User: The target is a cysteine methyltransferase from Micrococcaceae.

Target sequence: MRTEYVEAVLELAAMVPAGTAVAYGDVAELLGAGGPRQVGSVMSHHGSAVPWWRILKANGDAPPGHEREALGLYLAEGTPLHGSYLAYQRTGEGRWRVDLAAARWAPTEEEFEQIDALAVRLERELRTLSVPTDEMSV

Starting binder: SRFGSLGEFLNATREEKFKVLQSMKESISEDFAYVKGLIDAGEDPAEVRAFLLIIRRQLQSDKRIADSFGLYEEFADFFTEMDAKLEKELQ

A model of the two together, with the target as the first chain:
Amino acid sequence: MRTEYVEAVLELAAMVPAGTAVAYGDVAELLGAGGPRQVGSVMSHHGSAVPWWRILKANGDAPPGHEREALGLYLAEGTPLHGSYLAYQRTGEGRWRVDLAAARWAPTEEEFEQIDALAVRLERELRTLSVPTDEMSV
Amino acid sequence: SRFGSLGEFLNATREEKFKVLQSMKESISEDFAYVKGLIDAGEDPAEVRAFLLIIRRQLQSDKRIADSFGLYEEFADFFTEMDAKLEKELQ
């Protein structure tokens, strides 16, 4: 995977405000590059230094294998949740998800300008430095 | 999820936004009922308090979202009721 794409995904992930979230597909759509699978791979391999719990599946599931840690972060930020998250916190039993319908980041006009600048820079970098190894879906 | 993409979320109708808030209201009510059960069972007061603070934070988020949707007044009585219940139990 291209370094420039990895960096762009992480830069966008760093912009997602506390108490909000986006799906992997939202990131790809905002960047105008890749798809939800490629974004998920970046977050899985490189996401430790950014607010990784705010980027998740469209169904609201927390990143696999990190559910307990992510729940603590969601509760601290007031992220909207569905399900038995209090029971889960207490006993480890119970199903819960982020309420993405309520939690989804709605970027401000200023934030959209920053995102657009990032997407333009990425498109330029990918076009200039592109060497075909694996095609990225757009 | 009610909104499958960011575009769908940004273009949500007032009725769709109302349904989101209605679901959040039900979730808060269920959370409080759960904690009430812990209180009635005589569970550790420190644990009960921690959960009440979590509910209060979730309620604060619900209010912010209701305001951003332009629907705060439609849920104001519920917010007032929940504030009172939380204050009573946190004293």

All structures and outcomes here are computed predictions, untested by experiment.

What does Y34->K do to the binder?

Expert: Y34, on the binder's second helix, rests against target L86 and A87. The lysine variant is expected to be a much weaker binder. It has no reliable pose, perhaps because a flexible, charged side chain covers this nonpolar patch poorly.

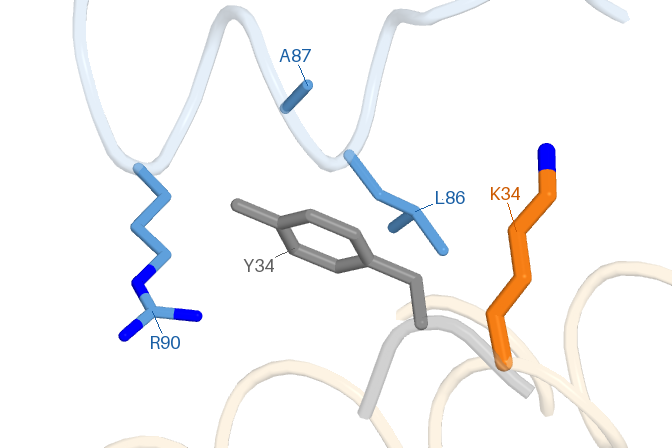
Y34->K, with the old side chain gray, the new one orange, and target L86, A87 and R90 blue. Each close-up shows one of several predicted models, with close polar atoms joined by dashes; a bond that most other predictions lack is treated as absent in the text.

User: What about Y34->I, at the same patch?

Expert: This edit is predicted to diminish binding sharply, again with no dependable pose. Being hydrophobic seems insufficient: short, branched isoleucine probably lacks the reach and flat face of a ring.

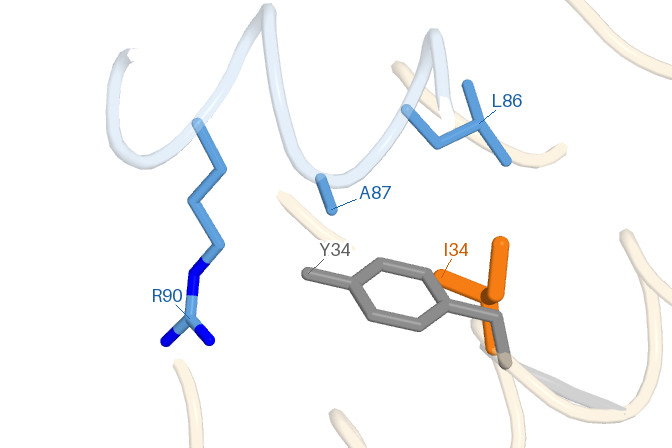
Y34->I, overlaid on the parent's pose, with target L86, A87 and R90.

User: How does L38->F fare?

Expert: L38, one helical turn along, lies against target R90. A much weaker binder is expected. Phenylalanine still meets R90, but binder S27 loses its hydrogen bond to the target's L81 backbone, and binder Q58 leaves target G78. The extra bulk may disturb how the helices sit.

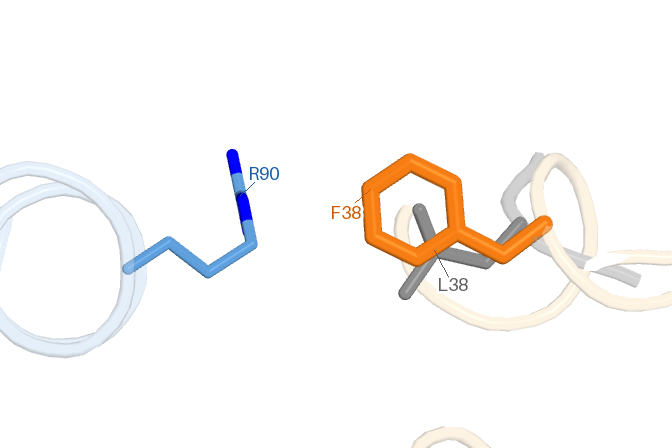
L38->F beside target R90, with the parent overlaid on the new pose.

User: And L38->D, facing that same arginine?

Expert: It is predicted to diminish binding greatly, and no trustworthy pose emerges. Although aspartate could pair with arginine in principle, this spot may need leucine's particular size and nonpolar surface.

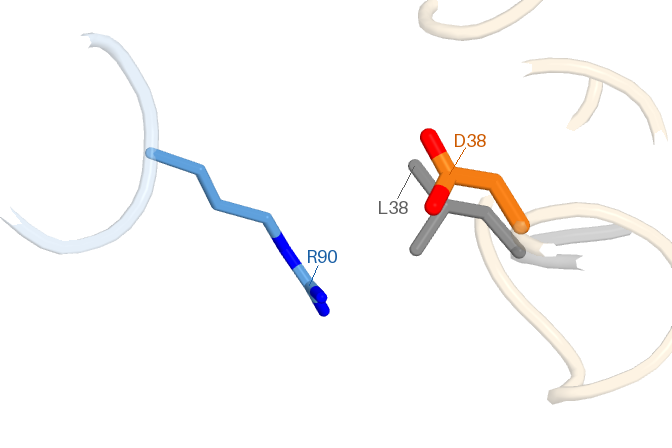
L38->D, overlaid on the parent's pose, with target R90.

User: What happens with F3->S?

Expert: F3 sits in a loop near the binder's N-terminus, with no persistent target contact. Even so, the variant is expected to be a far weaker binder. Serine makes no lasting contact either, but the pose shifts, and binder L6, F9 and L10 lose their packing on target R104, A101 and A106, respectively. The effect appears indirect.

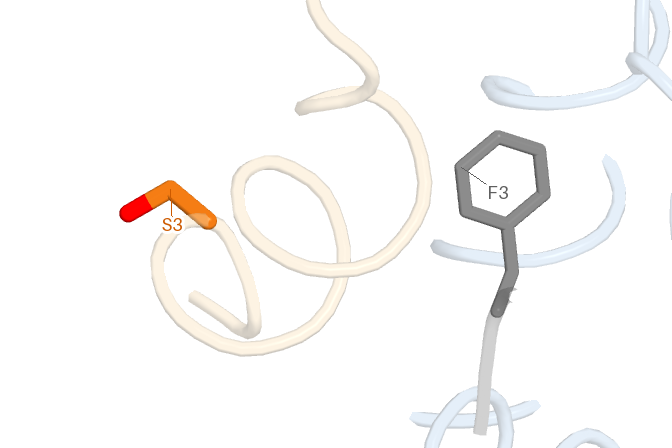
F3->S, with the parent overlaid on the new pose and no target residue close enough to draw.

User: What about E43->M?

Expert: E43, in the loop between the binder's second and third helices, packs against target R90 and forms a salt bridge with it. Methionine is predicted to diminish binding severely. No reliable pose remains, plausibly because a neutral side chain cannot keep that charge pair.

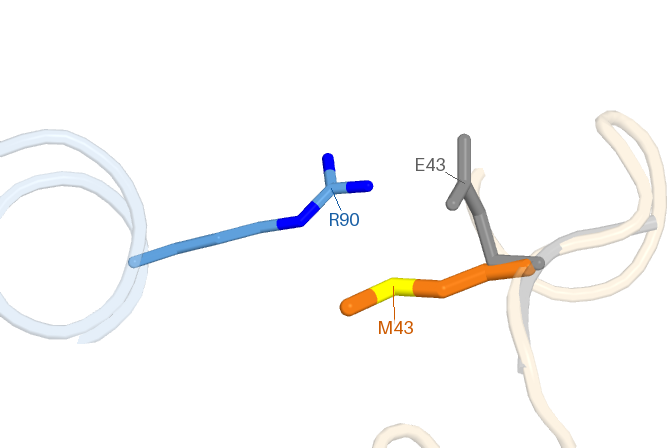
E43->M, overlaid on the parent's pose, with target R90.

User: And Q58->A?

Expert: From the binder's third helix, Q58 touches target G78 and hydrogen-bonds to the T79 backbone. The variant is expected to be a much weaker binder and cannot be placed with confidence. Alanine has no amide, so it probably leaves this target loop without an important polar partner.

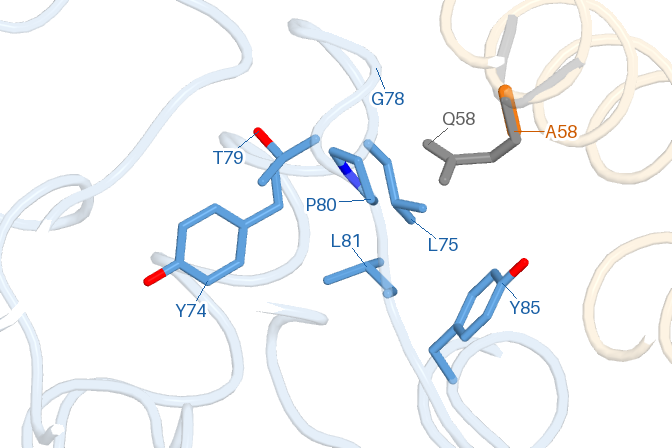
Q58->A, overlaid on the parent's pose, with target residues including G78, T79, P80 and L81.

User: What does E43->K do?

Expert: Replacing the glutamate that pairs with target R90 is again predicted to diminish binding steeply, with the pose left uncertain. Lysine may repel the arginine, but methionine's result suggests that losing the negative charge is damaging enough.

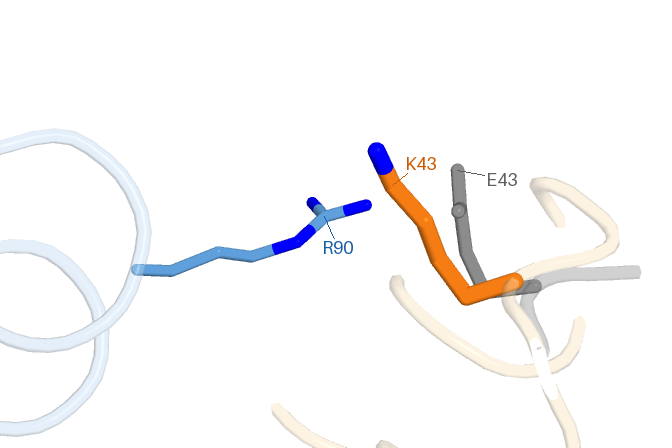
E43->K, overlaid on the parent's pose, with target R90.

User: How about M24->R?

Expert: M24, on the second helix, nestles against target P80 and A102. This edit is predicted to boost binding, and the variant becomes the parent sequence. Arginine keeps both contacts, adding a salt bridge to target D99 and a hydrogen bond to the L81 backbone. Its long stem likely stands in for methionine while its tip reaches polar partners. Elsewhere, binder K17 and Q58 gain hydrogen bonds to the target backbone, while the first helix loses some packing.

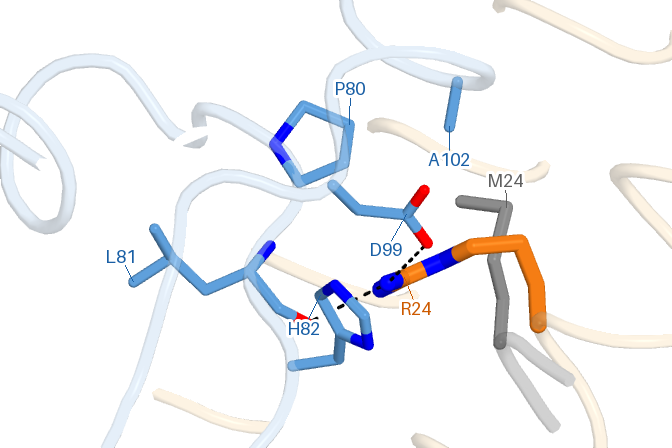
M24->R with target P80, L81, H82, D99 and A102.

User: What does S27->Q do on that background?

Expert: S27, a turn further on, only grazes target L81 and H82 in this parent. The variant is expected to be a stronger binder, so the parent sequence now carries both R24 and Q27. Glutamine packs against target H82 and hydrogen-bonds to it and to the G83 backbone, probably thanks to its longer reach. The pose also shifts: binder F3 engages target A101 and R104, and binder L6 bonds to target D26, while binder K17 loses its bond.

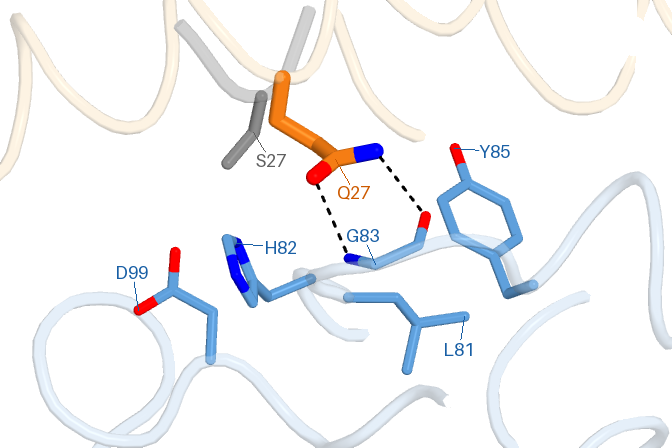
S27->Q with target L81, H82, G83, Y85 and D99.

User: And V20->F?

Expert: V20, on the second helix, sits against target A101 and A102. Phenylalanine is predicted to diminish binding markedly. It keeps those contacts and reaches target D99, but binder F3 comes away from A101 and R104, and binder E43 stops packing against R90. The ring may be too large for this close approach.

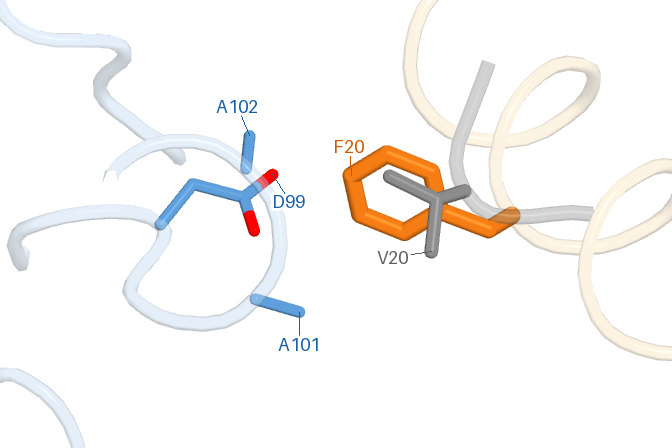
V20->F with target D99, A101 and A102.

User: What about F9->M?

Expert: F9, on the first helix, leans on target R104 and A106. Predicted binding is about the same, so the parent sequence stays. Methionine retains only R104, suggesting that touching A106 from here is dispensable.

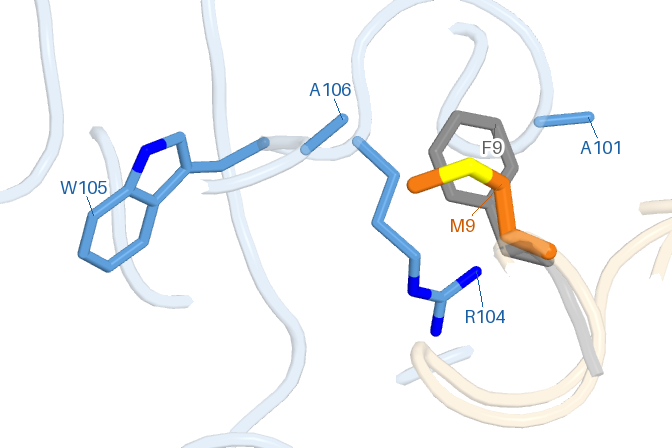
F9->M with target A101, R104, W105 and A106.

User: How does A12->M compare?

Expert: A12 lies in a binder loop with no consistent target contact. The variant is expected to bind much like the parent. Methionine merely brushes target A101, probably too lightly to matter. The binder's N-terminal stretch trades contacts with target D26, A101 and R104 for others with E29 and L30.

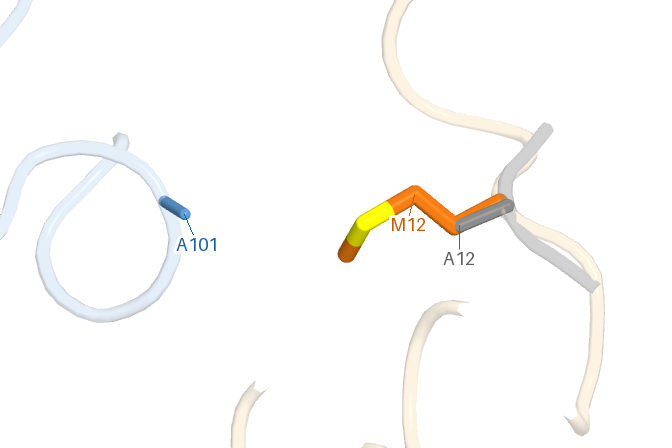
A12->M with target A101.

User: And F9->Y, where phenylalanine meets target R104 and A106?

Expert: No real change in binding is predicted. Tyrosine packs against R104 and hydrogen-bonds to its backbone, and binder R57 gains a bond to the target's L75 backbone. Such bonds may only repay the cost of displacing water.

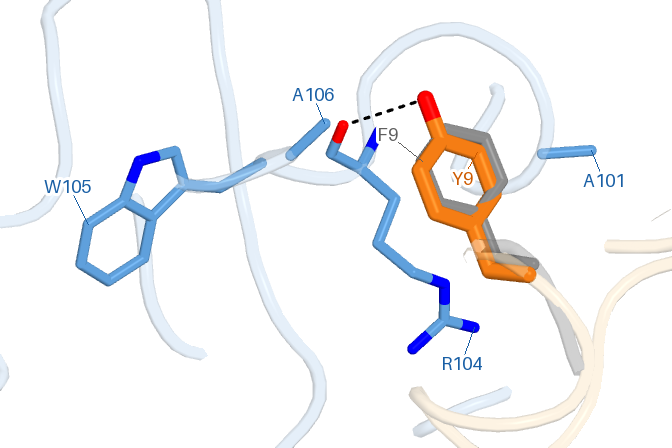
F9->Y with target A101, R104, W105 and A106.

User: What does F9->E do at that site?

Expert: It is expected to be neither a stronger nor a weaker binder. Glutamate packs against target R104 and forms a salt bridge with it, while binder F3 and L6 lose backbone hydrogen bonds. These changes may cancel, or the position may simply be tolerant.

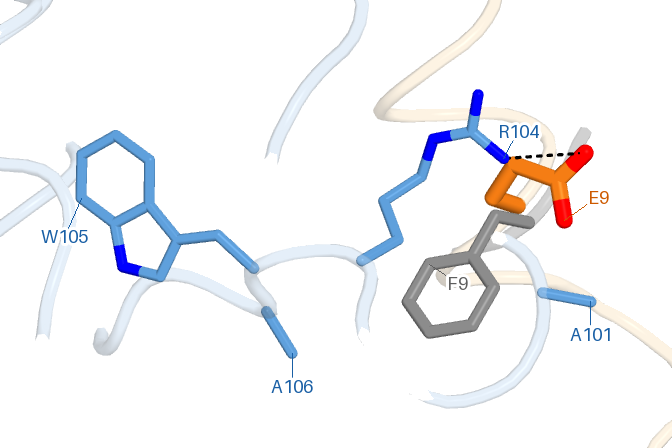
F9->E with target A101, R104, W105 and A106.

User: How about Y34->W?

Expert: Y34 still covers target L86 and A87. With tryptophan, predicted binding holds steady. It keeps both contacts and reaches target R90, though binder E43 loses its packing there. Set beside lysine and isoleucine, this suggests the patch wants a broad aromatic face.

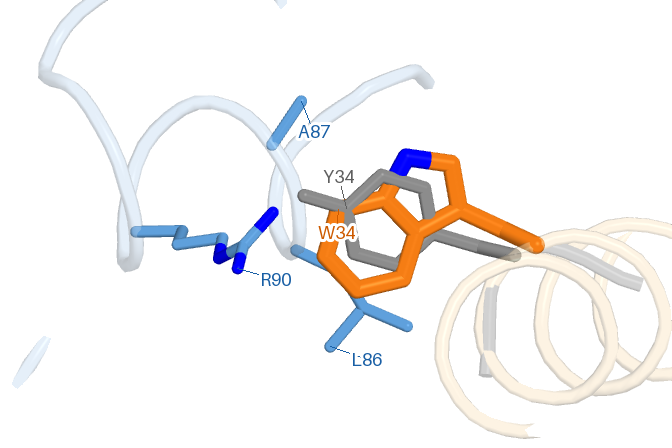
Y34->W with target L86, A87 and R90.

User: What happens with S23->Y?

Expert: S23, on the second helix, has no stable target partner. The edit is predicted to leave binding essentially unchanged. Tyrosine hydrogen-bonds to target H82 and lies against H82 and D99; the contacts do not explain why this brings no gain.

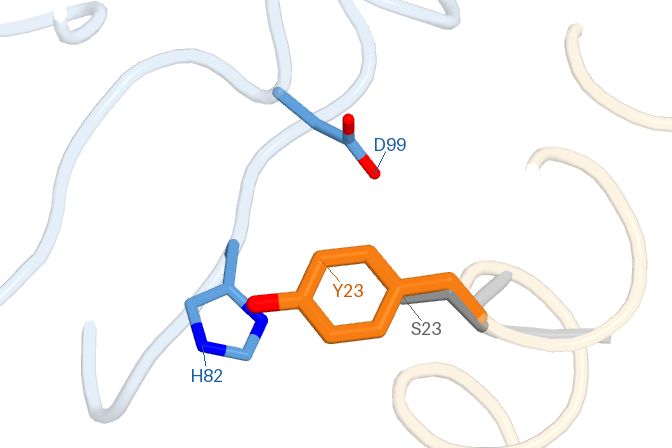
S23->Y with target H82 and D99.

User: And S5->R?

Expert: S5, in the binder's opening loop, skims target D26, E29 and R104. Comparable binding is expected. Arginine only grazes E29, and nearby contacts reshuffle, with binder L6 and F9 gaining packing as F3 and L6 lose backbone hydrogen bonds. This end seems to have several similarly good arrangements.

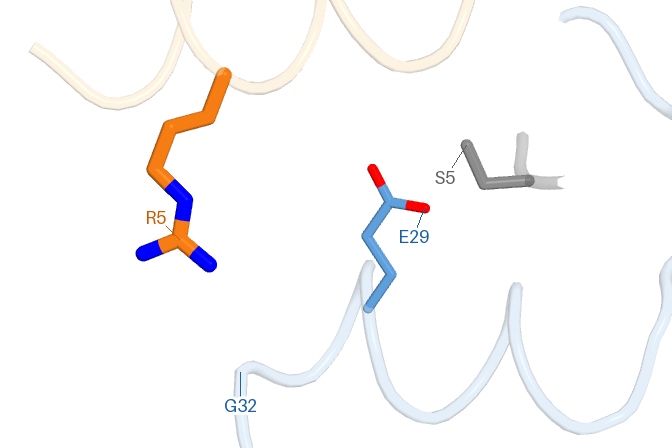
S5->R with target E29 and G32, the parent overlaid on the new pose.

User: Which design ranks best overall?

Expert: The variant carrying M24->R/S27->Q, which is expected to be a much stronger binder than the starting design.

Its sequence: SRFGSLGEFLNATREEKFKVLQSRKEQISEDFAYVKGLIDAGEDPAEVRAFLLIIRRQLQSDKRIADSFGLYEEFADFFTEMDAKLEKELQ

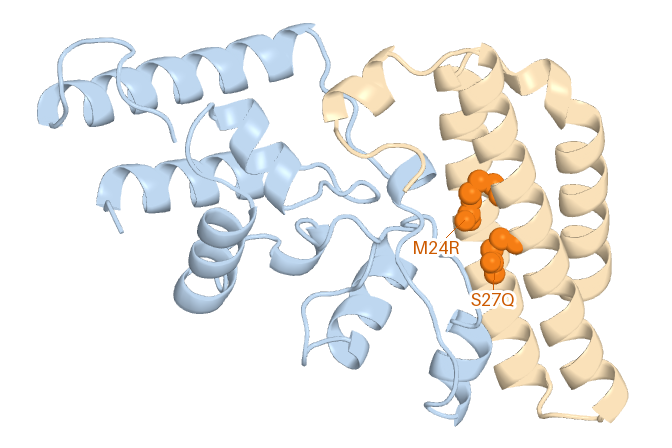
The whole complex, with the target pale blue, the binder pale orange, and binder R24 and Q27 as orange spheres.

User: What does this target want from a binder?

Expert: The predictions favor long polar side chains along the target's G78 to G83 loop: glutamine at binder positions 27 and 58 for hydrogen bonds, and arginine at 24, which also pairs with target D99. Against the target helix bearing L86, A87 and R90, they favor tyrosine or tryptophan at 34, leucine at 38 and negatively charged glutamate at 43. Binder D31, E47, F51, I54 and I55 also contact this helix, though no variant probes them.

Edits to avoid, by the same predictions, are phenylalanine at 20 or 38, aspartate at 38, alanine at 58, and removal of the ring at 34 or the acid at 43. Binder F3 is worth keeping despite its changeable contacts. Positions 5, 9, 12 and 23 tolerate the edits tried, but added contacts there bring no predicted gain in binding.